# Fitting a nanobody to the strands of an FHA domain protein

The surface this nanobody covers is a patch of beta strands and neighboring loops on an FHA domain-containing protein from Gammaproteobacteria. The target's first strand offers backbone for pairing and a few hydrophobic side chains, while acidic residues and serines make up a more polar part of the site.

Target sequence: MAKFSVYSIGRSAEVDVQLSDSTVSRSHAELLITADGKYYLSDCNSSAGTYVVKGATKTAIKQAYVEQLDSLCFGDYQVTLQQLLSKIEQGSKLAKQLEPSAKDELPSGPVHRDPSSGEIIGDK

Starting nanobody: QVQLVESGGGVVQTGDSLMLSCTVSGHTSGIKLSGWFRQTPRKQREFVAAITSRAGNTIYGNSVKGRFTVSRDNAKNMVYLRMNSLKPEDTAVYFCAVTLGKPDIDLTPESIDYWGQGTQVTVSS

Modelled complex:
């Protein structure tokens, strides 16, 4: 049985992860946590953008896989993915995507990753 | 309440393409995921494809990846399933489905909050 999580991120009180910064759009970004524990971050056409920071380099993204130690910016709000996940864990239960499930496993069955993308998301 | 109405089913031949549509109406603001399941007699509903409501990320079942494409038009409150390279084993009743609210999503029939009535797709050999 395949499980994954979808967390909306933004300034609105209606999102799953609320960020209190005026540069953050009401519906700013979406974090997908796949059944095999990968993190896929997508920008939801935010006004100030979504970025991954590596060293001094701040790279705008539309969608990208990210790692727990990556520093992320939602507009001017900067947080590591690890810190963001801690916020989620305190406010909601993080699904255990790697637990044994029933017999039907989409993420653990034959991998249908597009060779061009390699993800469970829509390609392109 | 959310209402889902499918259309576009029919009888086609092996190798044909078909597009299903789902009109989503009612109180839609809480929808996290929209998508499609299918069912043959004697079997449980099988996950086909889904799309997230905010970013439009897509997820596909193993048997349809590469052949089917799920998409949405939020302005029209529509969810689509384009089915290419159809096979006799794709014959089933196809159901539009949505989940609400919770971030944790389980792609089982028991986790679906609202279903459409279903539309029959029959693929002749």
């Amino acid at each position: 049985m395949a499980k994954f999580s979808v967390y909306s991120i933004g300034r609105s009180a209606e999102v799953d992860v609320q960020l209190s910064d005026s540069t953050v759009s009401r519906s700013h970004a979406e974090l997908l946590i796949t059944a095999d524990g990968k993190y896929y971050l997508s920008d939801c056409n935010s006004s100030a953008g979504t970025y991954v920071v590596k060293g001094a380099t701040k790279t705008a993204i539309k969608q990208a896989y990210v790692e727990q130690l990556d520093s992320l910016c939602f507009g001017d709000y900067q947080v590591t993915l690890q810190q963001l996940l801690s916020k989620i864990e305190q406010g909601s239960k993080l699904a255990k995507q790697l637990e044994p499930s029933a017999k039907d496993e989409l993420p653990s069955g034959p991998v249908h990753r597009d060779p061009s993308s390699g993800e469970i998301i829509g390609d392109k | 309440q959310v209402q889902l109405v499918e259309s576009g089913g029919g009888v086609v031949q092996t190798g044909d393409s078909l597009m299903l549509s789902c009109t989503v109406s009612g109180h839609t603001s809480g929808i996290k995921l929209s998508g499609w399941f299918r069912q043959t007699p004697r079997k449980q509903r099988e996950f086909v494809a889904a799309i997230t409501s905010r970013a439009g990320n897509t997820i596909y079942g193993n048997s349809v990846k590469g052949r089917f494409t799920v998409s949405r038009d939020n302005a029209k409150n529509m969810v689509y399933l384009r089915m290419n390279s159809l096979k006799p084993e794709d014959t089933a009743v196809y159901f539009c489905a949505v989940t609400l609210g919770k971030p944790d999503i389980d792609l089982t029939p028991e986790s679906i909050d609202y279903w459409g009535q279903g539309t029959q797709v029959t693929v002749s050999s």

Residues are numbered sequentially along each chain, without an antibody scheme. At the start, the binder's CDR3 runs along that first strand, with P103, I105 and L107 making backbone hydrogen bonds to target V6, F4 and A2. CDR2 gathers around target E30, and K32 in CDR1 forms a salt bridge with target D16.

All the structures here are computed predictions, and every outcome comes from scoring their interfaces rather than from an experiment. Each mutant is built on, and compared with, the best design so far, called the reference.

Mutant 1. G101R+P103I+L107I scores far below the reference. Both new isoleucines keep their backbone bonds, but position 103 trades contact with target Y7 for F4, and R101 finds no lasting partner. The binder shifts, gaining some contacts while losing others, including hydrogen bonds from K32 to target V6 and from A55 to target E30. No single mutation can be blamed.

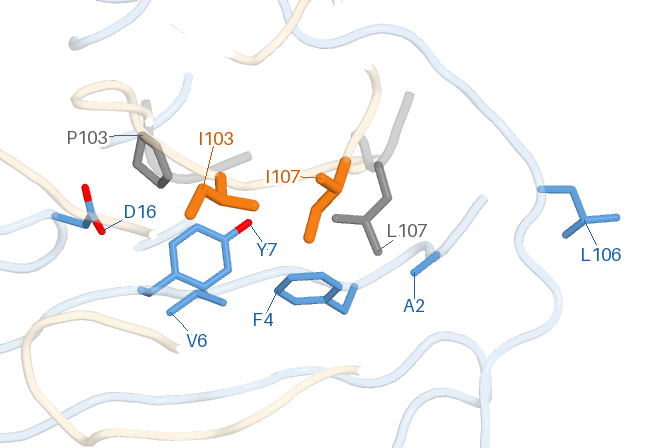
P103I and L107I near target A2, F4, V6 and Y7, with old side chains in gray, new ones in orange and target residues in blue. Here and below, any dashes link polar atoms that lie close in one sampled model; some don't hold up in repeat predictions, and the text doesn't count them.

Mutant 2. I105S alone scores below the reference. Isoleucine lies against target F4 and V6, whereas serine keeps the backbone bond and contact with F4 but no longer reaches V6. A small polar side chain probably covers this hydrophobic patch too poorly.

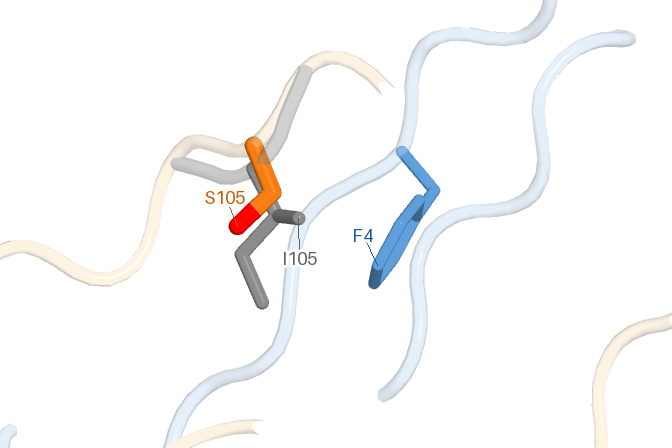
I105S beside target F4, with the old binder laid onto the new pose.

Mutant 3. K32R+P103V+T108I scores above the reference and takes its place. Like lysine, R32 bonds to the backbone of target V6 and pairs with D16. V103 keeps proline's contacts with target V6 and Y7, and I108 just grazes target M1. As the pose adjusts, binder N57 gains contact with target L32, and binder L107 settles against target A2. Valine may suit strand pairing better than proline, though its effect is not isolated.

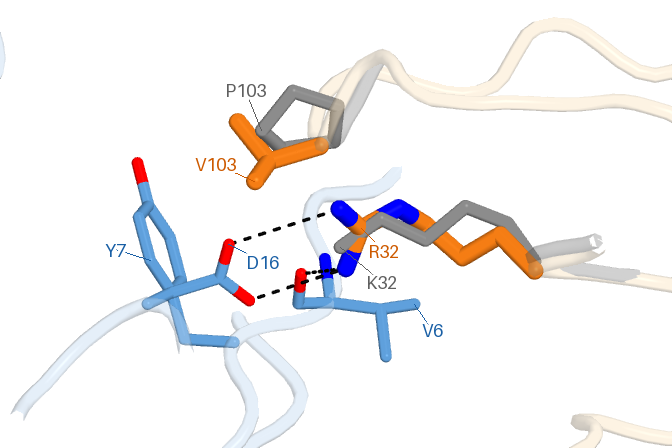
P103V and K32R with target V6, Y7 and D16, the old binder overlaid on the new pose.

Mutant 4. With R32P+A55R+I59V, the design falls far below the reference. No reliable placement is predicted, so only the old contacts offer clues. Proline cannot replace the salt bridge to target D16, arginine may crowd the spot where A55 meets target E30, and valine has less reach toward target F4.

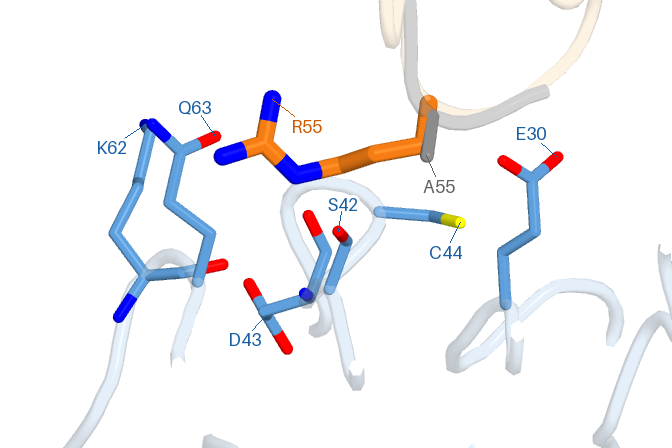
A55R near target E30, S42 and C44, with the mutant laid onto the earlier pose.

Mutant 5. R32W+K102M+I105Y also scores far below the reference, and its placement is too uncertain to read. K102 has no stable contact to give up. Tryptophan, however, removes the charge facing target D16, and tyrosine may be too bulky for isoleucine's place against target F4 and V6.

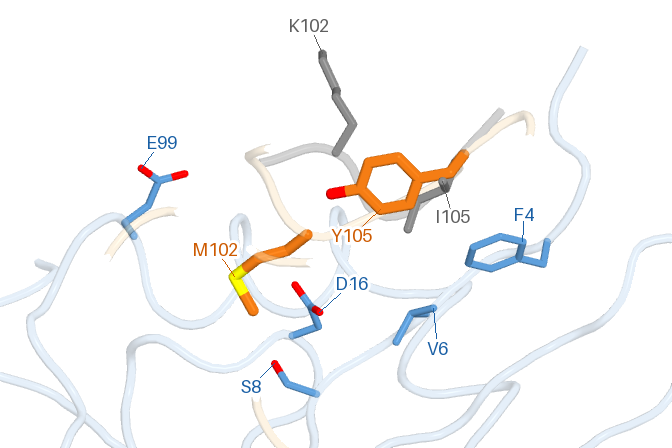
I105Y and K102M with target F4, V6, S8 and D16.

Mutant 6. T99I scores above the reference and is carried forward. Neither threonine nor isoleucine at this CDR3 position steadily touches the target. The pose moves, and binder I105 even loses its contact with target V6. The contacts do not explain the gain, although an effect on loop shape is possible.

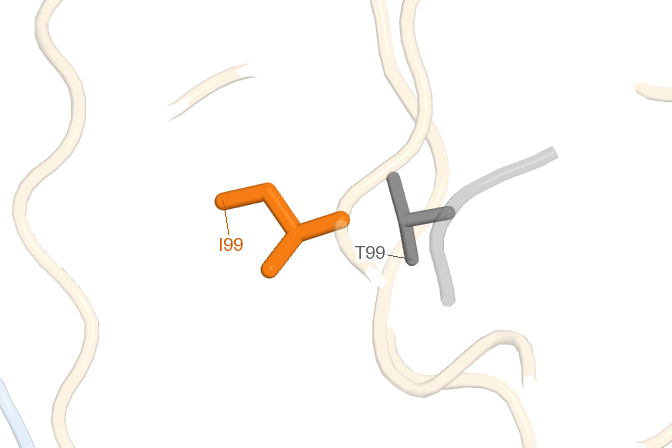
T99I, with no target residue close enough to draw.

Mutant 7. G56H+N57F+L107W lands far below the reference. In CDR2, F57 still rests against target L32 and Y40 but cannot make asparagine's hydrogen bonds to E30, S42 and Q63, while position 56 stays unengaged. In CDR3, W107 keeps its backbone bond but loses leucine's packing against target A2 and F4. A salt bridge from binder D106 to target K3 also disappears, so either loop could be responsible.

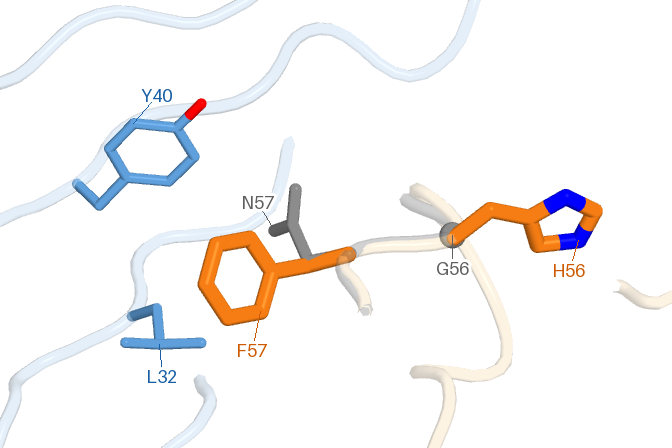
N57F and G56H near target L32 and Y40, with the old binder laid onto the new pose.

Mutant 8. L33V+L100Q+K102R comes out above the reference, and all three mutations are kept. V33 in CDR1 touches target F4 as leucine does, and positions 100 and 102 have no persistent target contact before or after. Target V6 regains binder I105 as a partner and loses binder T52. That rearrangement may help, but the source of the gain is unclear.

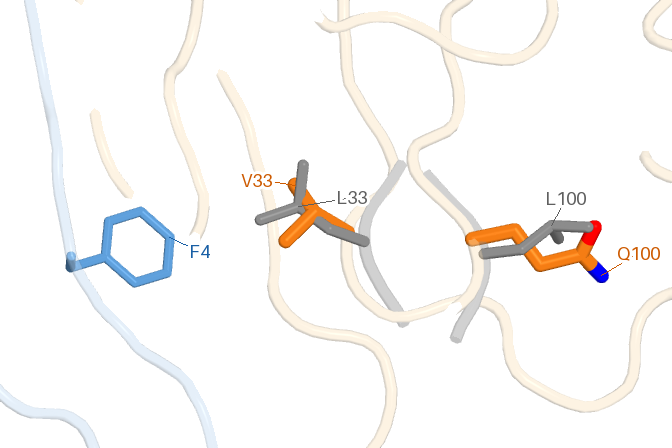
L33V and L100Q with target F4.

Mutant 9. On its own, T52L scores below the reference. Threonine's hydroxyl bonds to target E30, whereas leucine lies against target F4 and L32. Binder N57 loses its bond to E30 too, and CDR1 gives up packing against target F4 and V6. The new hydrophobic contacts apparently do not repay these losses.

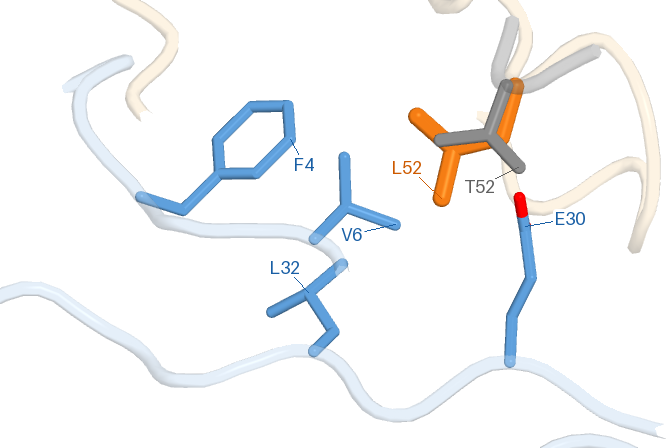
T52L among target F4, V6, E30 and L32.

Mutant 10. D104Q scores level with the reference and is not kept. Aspartate's hydrogen bond to target S5 gives way to glancing contact with F4 and S5, which suggests that this bond contributes little.

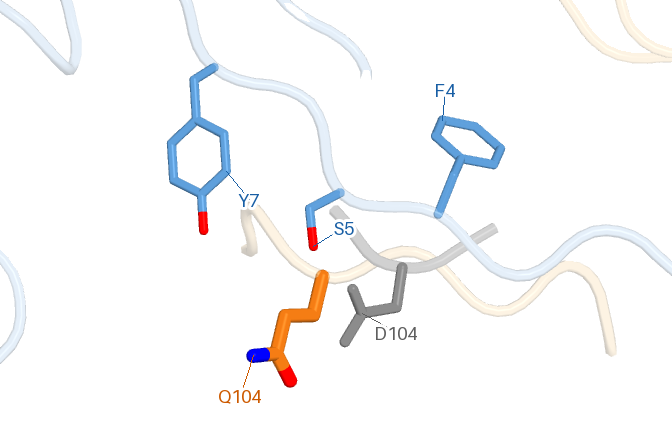
D104Q beside target F4, S5 and Y7.

Mutant 11. D106E leaves the score about unchanged, so the reference stands. The longer glutamate still lies against target K3 but no longer forms the salt bridge. That charge pair seems dispensable, perhaps because water competes for both partners.

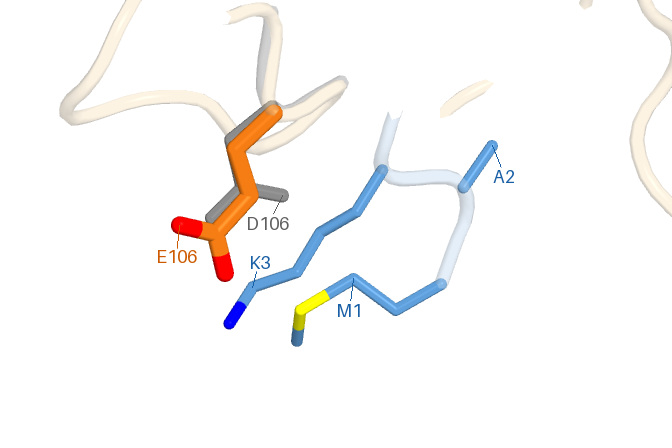
D106E beside target M1, A2 and K3.

Mutant 12. R32N+R54Q+N57I scores below the reference. The short, neutral N32 loses arginine's hold on target V6 and D16. Q54 keeps the bond to target S27 and exchanges contact with S8 for E30. I57 preserves packing against target L32 and Y40 but cannot hydrogen bond to E30 or S42 through its side chain. The polar losses at binder positions 32 and 57 are plausible causes.

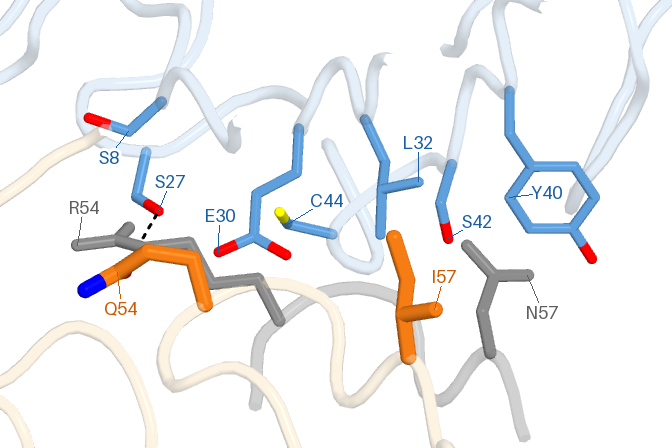
N57I and R54Q with target S27, E30, L32, Y40 and S42.

Mutant 13. V33Y+I105V+L107F drops the design far below the reference. All three positions normally touch target F4. Y33 now meets target V6 instead, and V105 retains only its backbone bond. F107 contacts target F4 and I120 but loses the backbone bond to A2. Together, the changes probably spoil the fit around F4 and fray the strand pairing.

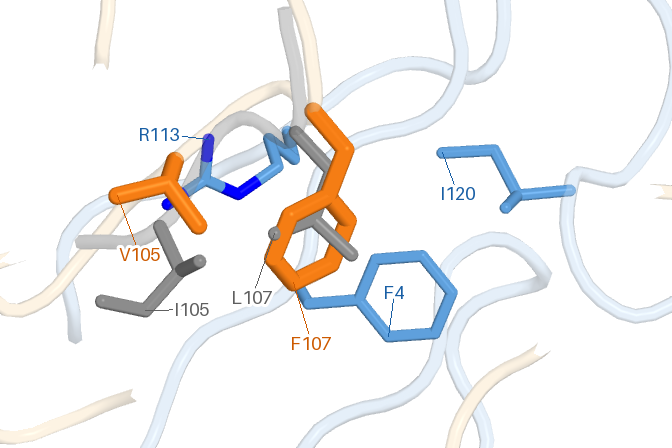
I105V and L107F with target F4, R113 and I120, the old binder overlaid on the new pose.

Mutant 14. For R32Y+D106E+L107A, the score is far below the reference. Y32 offers target D16 a hydrogen bond in place of a salt bridge and loses V6, while A107 stays on target A2 but falls short of F4. Binder A55 also loses its bond to target E30. E106 again gives up the bridge to target K3, but since that makes little difference alone, suspicion falls on the other two mutations.

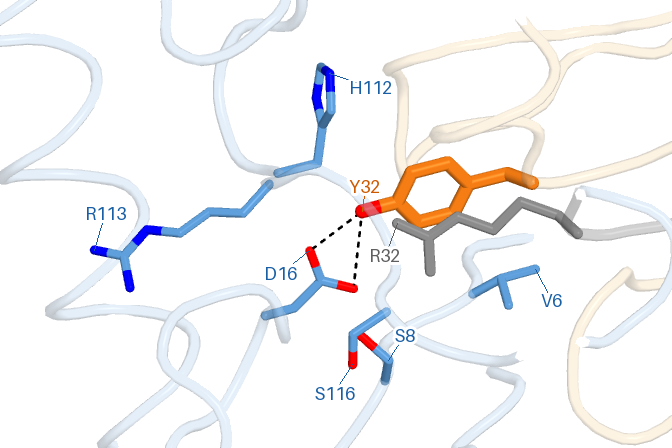
R32Y near target V6, S8 and D16.

Mutant 15. T52L+I105Y+I108F scores far below the reference, with no dependable pose predicted. T52L removes a bond to target E30 and is already unfavorable alone. Tyrosine may again overfill the space by target F4 and V6. The effect of enlarging I108, which only brushes target M1, cannot be separated out.

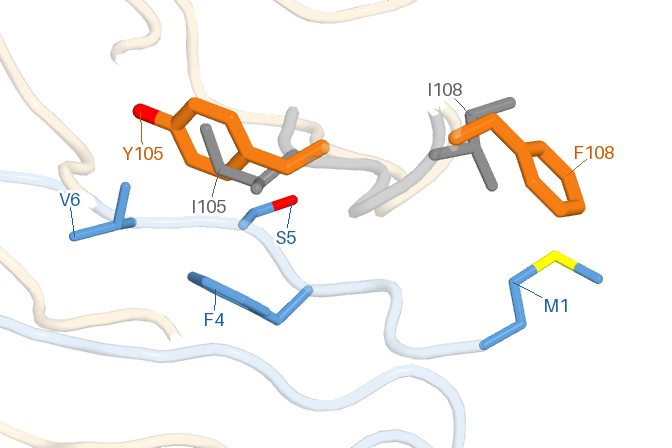
I105Y and I108F near target M1, F4 and V6, with the mutant laid onto the earlier pose.

The best design is mutant 8, which carries K32R+L33V+T99I+L100Q+K102R+P103V+T108I. It scores far above the starting nanobody, and its interface is predicted with confidence.

Final sequence: QVQLVESGGGVVQTGDSLMLSCTVSGHTSGIRVSGWFRQTPRKQREFVAAITSRAGNTIYGNSVKGRFTVSRDNAKNMVYLRMNSLKPEDTAVYFCAVIQGRVDIDLIPESIDYWGQGTQVTVSS

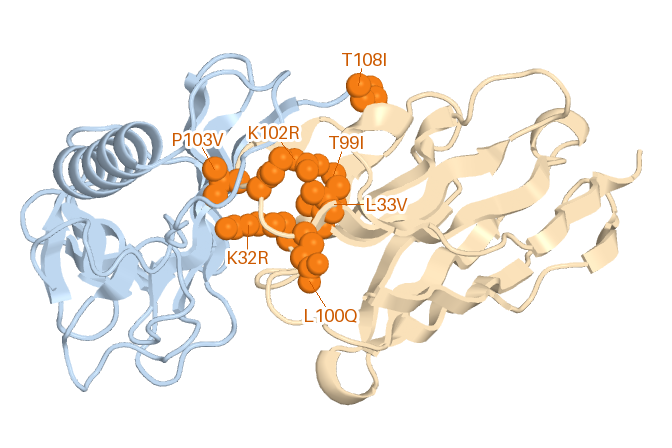
The final complex, with the target in pale blue, the binder in pale orange and side chains that differ from the start as orange spheres.

For this target, the predictions favor a binder whose positions 103, 105 and 107 pair with the backbone of target V6, F4 and A2. Around F4 they prefer moderately sized aliphatic side chains, supplied by binder V33, I59, I105 and L107. The polar regions call for a long, positive side chain at binder position 32, facing target D16, and compact hydrogen bonders at 52 and 57, facing target E30. Binder positions 104 and 106 each tolerate a similar polar residue, and isoleucine is favored over threonine at 99 despite making no steady contact.

The clearest things to avoid are serine at binder position 105 and leucine at 52, each unfavorable alone. With less certainty, because the evidence comes from combined mutations, the predictions also argue against removing the charge at 32, making 57 hydrophobic, replacing L107 or crowding target F4 with aromatic rings.